Client: Which surface of the target does the binder cover?

Consultant: The target is a PilZ domain-containing protein from Rhodospirillales. The binder, an antibody Fv, covers hydrophobic strands, a neighboring arginine-bearing loop and part of an N-terminal helix. All structures and binding effects here are predictions from modelled interfaces, not measurements.

Client: The target sequence is: MIKNLLDKLFGKKEIRREGREFGVIGTVAVNNIDYSLDNWSSSGYAITGYDGPLRRGDHVDIHFRLELDGGALEFDCKSIIVRIEPDKETMAGVFVEMSPETRILIANYFDS

The starting antibody is: VH: QVQLQESGAEVMKPGASVKISCKATGYTFTLYYMEWVKQRPGHGLEWIGEIFIRFDLTYYNEKFKGKATFTADTSSNTAYMQLSSLTSEDSAVYYCARLPGALDYWGQGTTLTVSS VL: DIELTQSPATLSVTPGDSVSLSCRASQSVYQNLHWYQQKSHESPRLLIKYAYTLVSGIPSRFSGSGSGTDFTLSINSVETEDFGMYFCQQQYSNPDTFGGGTKLEIK

In silico complex, binder last:
Amino acid sequence: MIKNLLDKLFGKKEIRREGREFGVIGTVAVNNIDYSLDNWSSSGYAITGYDGPLRRGDHVDIHFRLELDGGALEFDCKSIIVRIEPDKETMAGVFVEMSPETRILIANYFDS
Amino acid sequence: QVQLQESGAEVMKPGASVKISCKATGYTFTLYYMEWVKQRPGHGLEWIGEIFIRFDLTYYNEKFKGKATFTADTSSNTAYMQLSSLTSEDSAVYYCARLPGALDYWGQGTTLTVSS
Amino acid sequence: DIELTQSPATLSVTPGDSVSLSCRASQSVYQNLHWYQQKSHESPRLLIKYAYTLVSGIPSRFSGSGSGTDFTLSINSVETEDFGMYFCQQQYSNPDTFGGGTKLEIK
Repeated sequence: MIKNLLDKLFGKKEIRREGREFGVIGTVAVNNIDYSLDNWSSSGYAITGYDGPLRRGDHVDIHFRLELDGGALEFDCKSIIVRIEPDKETMAGVFVEMSPETRILIANYFDS
Repeated sequence: QVQLQESGAEVMKPGASVKISCKATGYTFTLYYMEWVKQRPGHGLEWIGEIFIRFDLTYYNEKFKGKATFTADTSSNTAYMQLSSLTSEDSAVYYCARLPGALDYWGQGTTLTVSS
Repeated sequence: DIELTQSPATLSVTPGDSVSLSCRASQSVYQNLHWYQQKSHESPRLLIKYAYTLVSGIPSRFSGSGSGTDFTLSINSVETEDFGMYFCQQQYSNPDTFGGGTKLEIK
């Protein structure tokens, strides 16, 4: 299950659940197609509604956006797909080659 | 130049264990899956499983759970597969291969012979 | 497990012939099907990824087609270096699986 994978990769305490049912709007654009953010951490993310052609091990550029009070947490990043569950239309990826600026943005979010 | 160099041929007795190595050069070792594939004459190719090196994230074909164990050493850019409780059915050529997408680079293969 | 059935098992041809190799999946793998060549005493070599995408460095006489359950590898004007085994592989659903192979041999 992708949930168990995220616990292994990210640790339970760092995972943030995002989505309309939690009153938070986040998206990840993969090949310029927006998908709903489900969970994320400083190391990676999971999305729902994924029906695209990418599979595990694929390297991709993503655009991450999380709506916040007074603005958005938003960045571009390279990512590697680490899991897909086609029957649940879920995908998990990890952030790679992150800029120092983006690392600071993410660190401030999780420390606040 | 991406290259995967496997360890040399092994001759083992039933019940023993063996560790096959796959040294990677020419790319960032930690950012790729390493896959392991078994080939026996007349039986084709079988996917054993994979490891994503950076996070030590392993996934095994159910047929090989308890048989195969994947590890990696990032200081030497080397992936390992251990096969335990060897039987004659484990006699095969074993490949390491790299993702993404499809298996774009393969090791040269390690021949394992298990005989009494 | 998704079963891949390759046909024919053996294909005997003369250099210059054009051939098609079949791979049929037991359920849809969409386009997540790849083709490999394996020459005697060598490791496999990736030819086609995602059904139809020719890998850099592979001769243009190789092409792939199909989606879903029926896939074809075509070799236009077989050359002597093309003889060997050809395998299809799906990576749509775990466990990944390979077809049984087609042997392309000289007549």

Consultant: Numbering runs sequentially along each chain. Antibody residues carry HC for heavy chain or LC for light chain; unprefixed residues are the target's.

Client: HC Y33, in CDR-H1, lies against R56, G57 and V82 and hydrogen-bonds to the V82 backbone. I'm curious whether Y to F at position 33 leaves the target bound more firmly than the starting design does.

Consultant: Yes, far more firmly in the prediction, making this the running best. The ring keeps its packing without the hydrogen bond, and HC L57 reaches V82. Perhaps the hydroxyl costs more to bury than its bond repays.

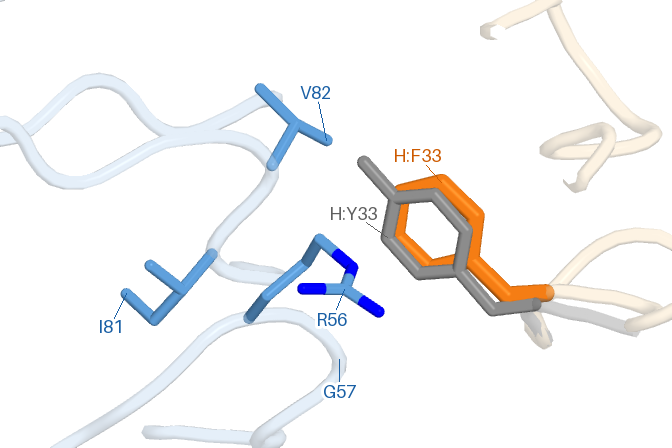
HC Y to F at position 33 near R56, G57 and V82, with the old side chain gray, the new orange and the target blue. Each close-up shows one of several predicted models, with close polar atoms joined by dashes; some don't hold up in repeat predictions, and the text doesn't count them.

Client: HC F52 in CDR-H2 touches I80 and V94, HC L99 in CDR-H3 touches R56, and LC Y92 in CDR-L3 touches P86. Tell me if HC F to Y at position 52, HC L to N at 99 and LC Y to P at 92 compromise binding.

Consultant: Yes, predicted binding is severely compromised. The model finds no reliable arrangement, so I can't describe new contacts or single out a mutation.

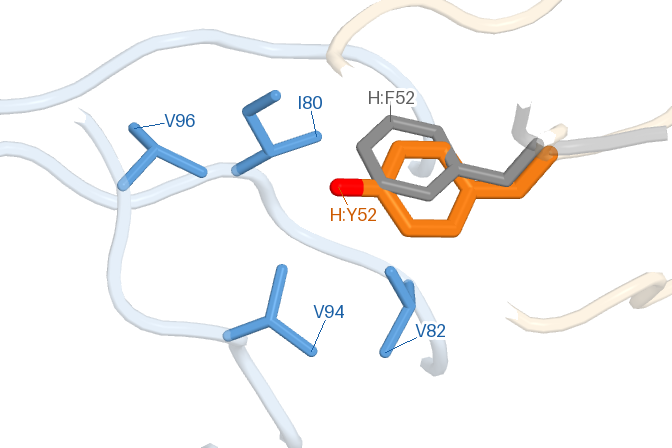
HC F to Y at position 52, with I80, V82 and V94.

Client: LC N94, in CDR-L3, only grazes R56 and R83. Is binding enhanced by N to D at position 94?

Consultant: No, predicted binding is essentially unaltered, and the running best stands. The aspartate merely brushes R83, apparently too loosely for its charge to help.

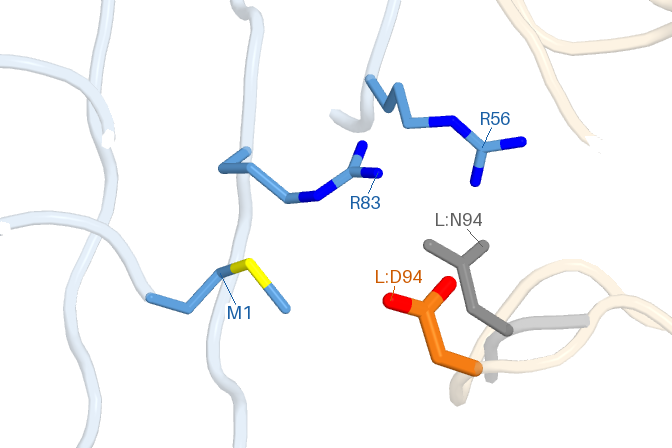
LC N to D at position 94, with R56 and R83.

Client: LC Q91, in the same loop, lightly touches R56. In the model, does Q to R at position 91 tighten or loosen the complex?

Consultant: It loosens the modelled complex. The arginine skims R55 through D58, while HC E35 loses its salt bridge to R56 and HC L31 its hold on H59 and I80. Positive charge probably sits badly beside the target's arginines.

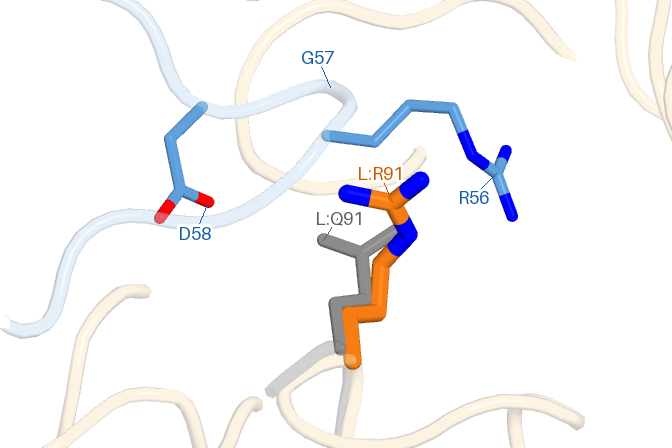
LC Q to R at position 91, with R56, G57 and D58, the old binder laid onto the new pose.

Client: In CDR-H2, HC E50 forms salt bridges with R56 and R83, and HC R54 grazes V96 and E97. Will the target be bound less tightly after E to R at position 50 and R to Y at 54?

Consultant: Yes, much less tightly, by prediction. The tyrosine rests on V96, but HC R50 sits close to R56 and the binder shifts. Repulsion is my suspicion, though neither mutation appears alone.

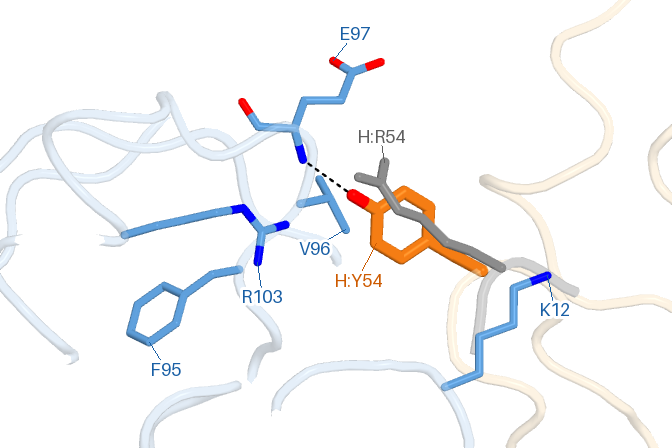
HC R to Y at position 54, with V96 and E97, the old binder laid onto the new pose.

Client: HC L57, in CDR-H2, touches L5, L9 and V82, and LC Y92 touches P86. I'd appreciate your insight on whether HC L to M at position 57 with LC Y to I at 92 holds the target more firmly than the running best.

Consultant: No, far less firmly in the model. The methionine keeps L9 and V82 but not L5, and the isoleucine trades P86 for R55. Both stay hydrophobic, so shape may matter, but these modest changes don't explain so large a drop.

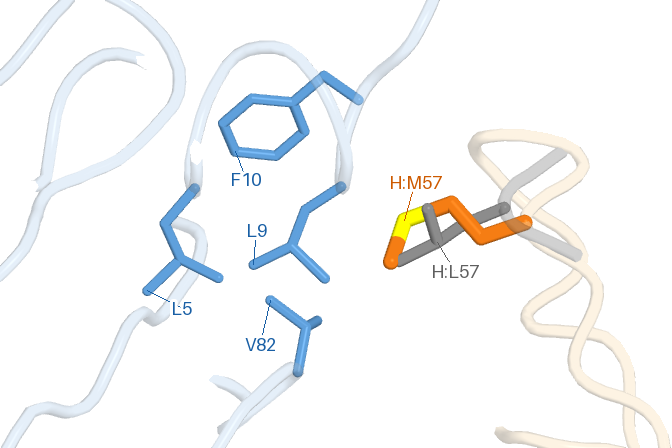
HC L to M at position 57, with L5, L9 and V82.

Client: HC F52 touches I80 and V94, LC Y30 in CDR-L1 has no stable contact, and LC N94 grazes R56 and R83. Tell me if HC F to L at position 52, LC Y to R at 30 and LC N to D at 94 compromise binding.

Consultant: They don't; they strengthen predicted binding, and this mutant becomes the running best. The leucine keeps I80, HC F55 gains V96, and salt bridges join LC R30 to D51 and LC D94 to R83. The aspartate makes no difference alone, so the gain probably needs at least one of the others.

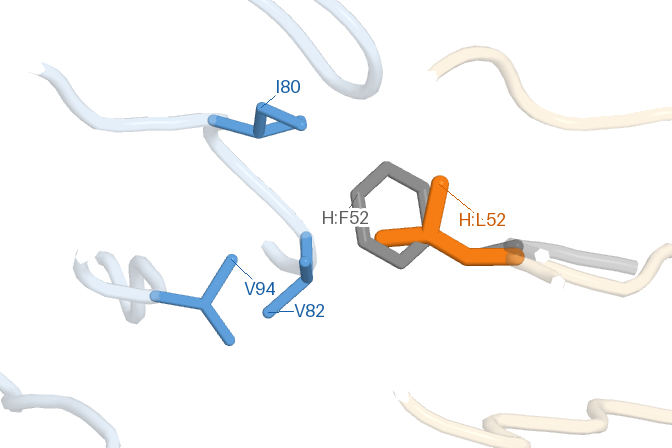
HC F to L at position 52, with I80, V82 and V94.

Client: Now HC L52 touches I80, HC L57 touches K8, L9 and V82, and LC Y92 touches P86. Is binding enhanced by HC L to M at position 52, HC L to K at 57 and LC Y to F at 92?

Consultant: No, predicted binding is diminished. The phenylalanine keeps P86, but the binder shifts, both new HC side chains meet F10, and HC E35 loses R56. Lysine may suit this largely hydrophobic patch poorly.

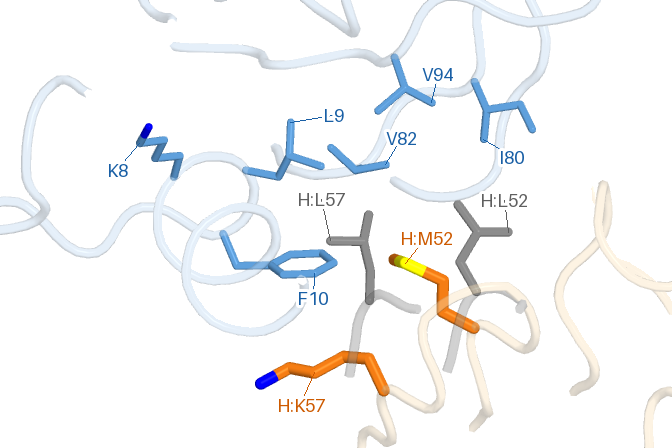
HC L to M at position 52 and L to K at 57, with L9, F10, I80 and V82.

Client: HC Y59, in CDR-H2, leans on R83. Does Y to L at position 59 tighten or loosen the modelled complex?

Consultant: Neither; it is about unchanged, so the tyrosine stays. Leucine also leans on R83, suggesting that this contact needs no aromatic ring.

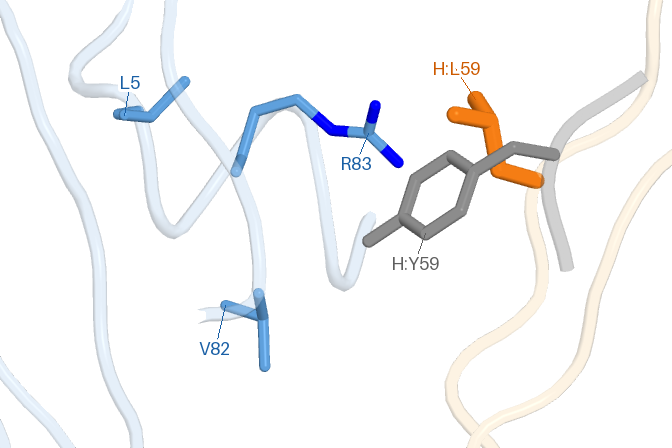
HC Y to L at position 59, with V82 and R83.

Client: With HC L52 on I80 and HC Y59 on R83, will the target be bound less tightly after L to K at position 52 and Y to M at 59?

Consultant: Yes, far less tightly in the prediction, with no dependable placement of the binder. Burying a lysine beside I80 could be costly, but that is only inference.

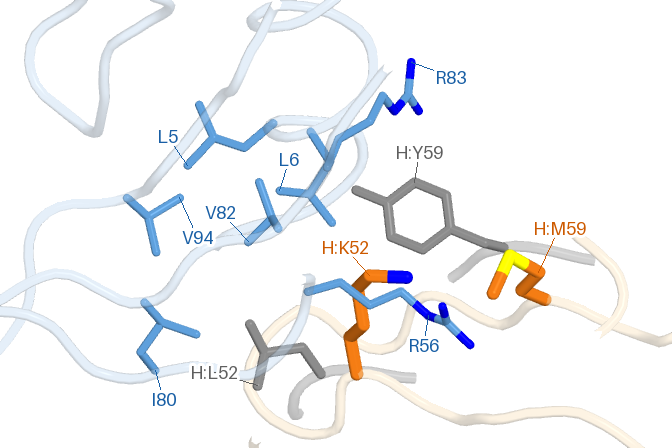
HC L to K at position 52 and Y to M at 59, with I80, V82 and R83.

Client: HC F55 in CDR-H2 covers V94 and V96, and HC G101 in CDR-H3 grazes D58. I wonder whether F to Y at position 55 with G to S at 101 holds the target more firmly than the running best.

Consultant: No, about as firmly in the model, so neither is kept. The tyrosine exchanges V96 packing for a hydrogen bond to the F95 backbone, possibly an even trade. The serine still just brushes D58.

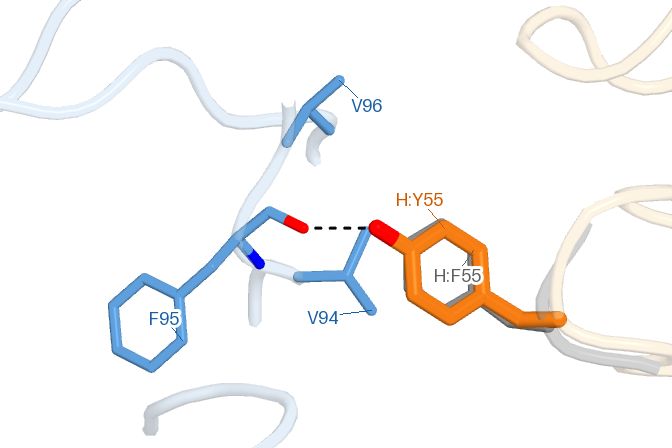
HC F to Y at position 55, with V94, F95 and V96.

Client: HC F33 lies against R56, G57 and V82, and LC D96 in CDR-L3 forms a salt bridge with R56. Tell me if HC F to S at position 33 and LC D to Y at 96 compromise binding.

Consultant: Yes, badly, according to the prediction. The serine hardly reaches G57, the tyrosine hydrogen-bonds to R55, and the binder shifts. Stripping both a ring and a countercharge from R56 likely undoes its pocket.

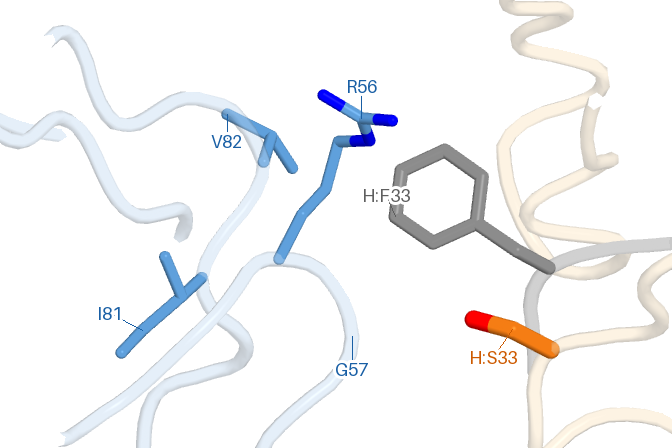
HC F to S at position 33, with R56, G57 and V82.

Client: HC F55 covers V94 and V96, and LC N32 in CDR-L1 grazes R55. Is binding enhanced by HC F to G at position 55 with LC N to E at 32?

Consultant: No, predicted binding is essentially unaltered, and the running best stays. Glycine gives up the valines and the shifted binder releases R83, but the glutamate forms a salt bridge with R55, which may compensate.

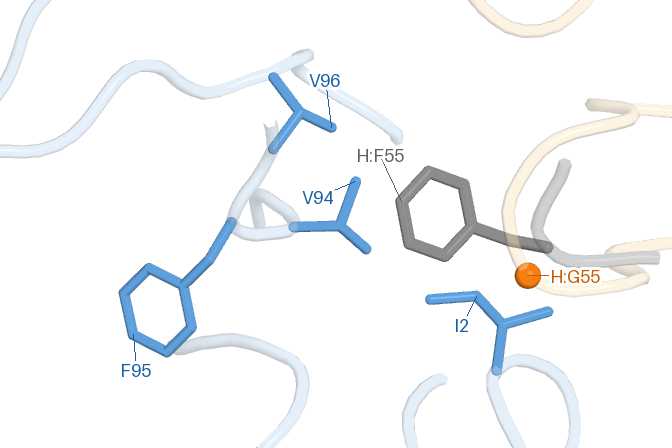
HC F to G at position 55, with V94, F95 and V96.

Client: HC L52 touches I80, HC Y59 touches R83, and LC N32 grazes R55. In the model, do HC L to M at position 52, HC Y to F at 59 and LC N to K at 32 tighten or loosen the complex?

Consultant: They loosen the modelled complex greatly, leaving no trustworthy arrangement. The lysine might repel R55, but the other mutations could also contribute.

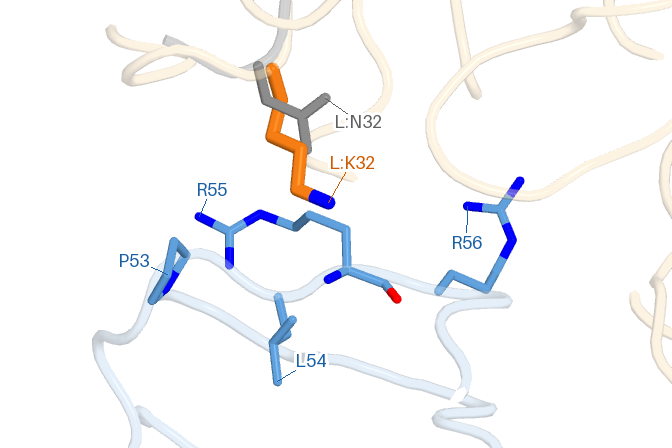
LC N to K at position 32, with R55 and R56, the mutant laid onto the earlier design's pose.

Client: HC E35 in CDR-H1 pairs with R56, HC L57 touches K8, L9 and V82, and HC Y59 touches R83. Will the target be bound less tightly after E to Q at position 35, L to T at 57 and Y to D at 59?

Consultant: Yes, predicted binding is far weaker. The glutamine scarcely meets R56, the threonine reaches only L5, and the aspartate turns to M1 and I2. Losing charge pairing and hydrophobic cover together plausibly explains it.

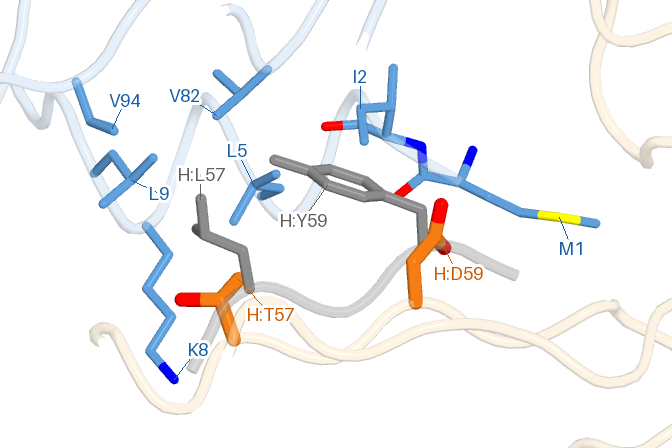
HC L to T at position 57 and Y to D at 59, with M1, I2, L5, L9 and V82.

Client: HC E50 pairs with R56 and R83, LC R30 with D51, and LC D96 with R56. I'm curious whether HC E to D at position 50, LC R to P at 30 and LC D to N at 96 hold the target more firmly than the running best.

Consultant: No, about as firmly in the model, so none carries forward. HC D50 keeps R56, but both LC residues disengage, and HC E35 and LC D94 lose their salt bridges. New backbone hydrogen bonds, HC Y59 to V82 and HC G101 to D58, may offset that.

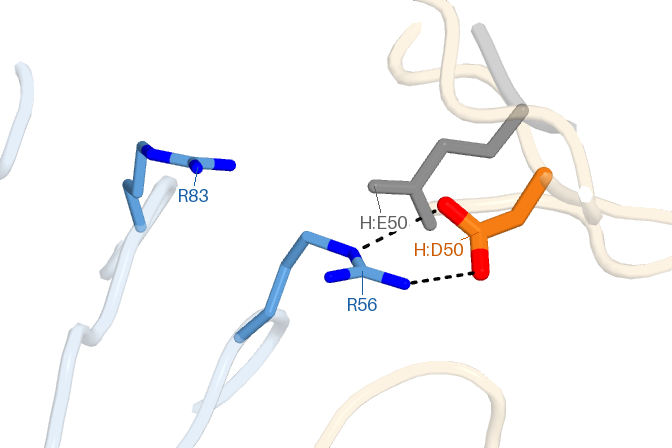
HC E to D at position 50, with R56 and R83.

Client: HC Y59 leans on R83 and HC L99 on R56. Tell me if Y to F at position 59 and L to E at 99 compromise binding.

Consultant: Yes, predicted binding falls sharply. The phenylalanine moves to R56, the glutamate pairs with R55, and the shifted binder loses the contacts of HC F33 with V82 and HC E35 with R56. The new acid may pull the interface out of register.

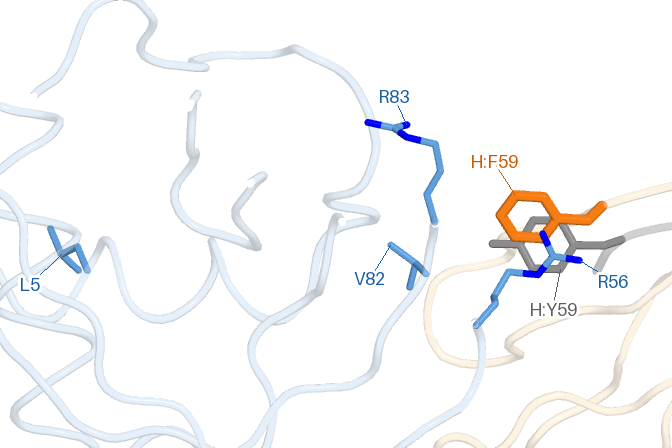
HC Y to F at position 59, with R56, V82 and R83.

Client: HC E50 lies against R56 and pairs with it and R83, while HC P100 in CDR-H3 touches G57. Is binding enhanced by E to H at position 50 with P to N at 100?

Consultant: Yes, predicted binding is enhanced, and both are kept. The histidine rests against R56 and hydrogen-bonds to it; the asparagine has no lasting contact, and LC R30 now sits near like-charged R55. With HC E35 and LC D96 still supplying charge, histidine may suit R56 better than another acid, though the asparagine could help by reshaping its loop.

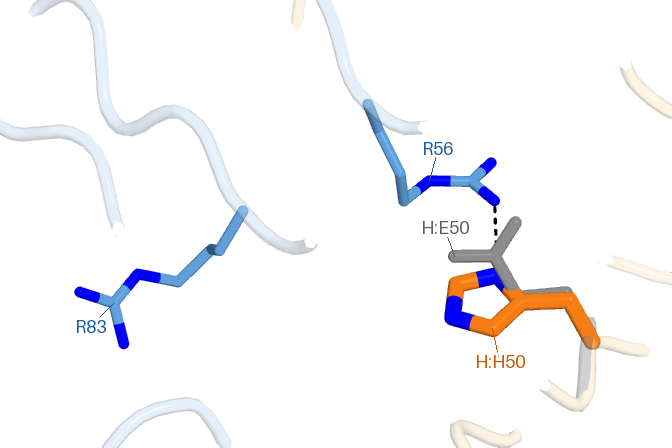
HC E to H at position 50, with R56 and R83.

Client: Which design is best overall?

Consultant: That last mutant, predicted to bind far better than the start, with a confidently modelled interface. It carries HC F33, HC H50, HC L52, HC N100, LC R30 and LC D94.

Its sequence is: VH: QVQLQESGAEVMKPGASVKISCKATGYTFTLYFMEWVKQRPGHGLEWIGHILIRFDLTYYNEKFKGKATFTADTSSNTAYMQLSSLTSEDSAVYYCARLNGALDYWGQGTTLTVSS VL: DIELTQSPATLSVTPGDSVSLSCRASQSVRQNLHWYQQKSHESPRLLIKYAYTLVSGIPSRFSGSGSGTDFTLSINSVETEDFGMYFCQQQYSDPDTFGGGTKLEIK

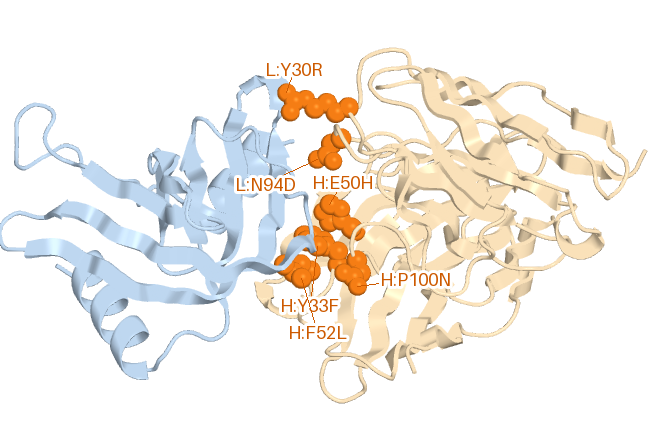
The final complex, with the target pale blue, the binder pale orange and side chains that differ from the start as orange spheres.

Client: What does this target want from a binder?

Consultant: The predictions favor enclosing R56 with acids at HC 35 and LC 96, leucine at HC 99, histidine at HC 50 and phenylalanine at HC 33, the only mutation that improves things alone. They also favor hydrophobic cover: leucines at HC 31 and HC 52 on I80, leucine at HC 57 on L9 and V82, and a ring at LC 92 on P86. HC 55 and HC 59 tolerate some change, and the salt bridges to D51 and R83 look dispensable.

They disfavor positive charge at LC 91 or HC 50, lysine in the hydrophobic patch, and stripping both the ring and an acid from R56. Most of that comes from combined mutations, so individual roles remain inferences.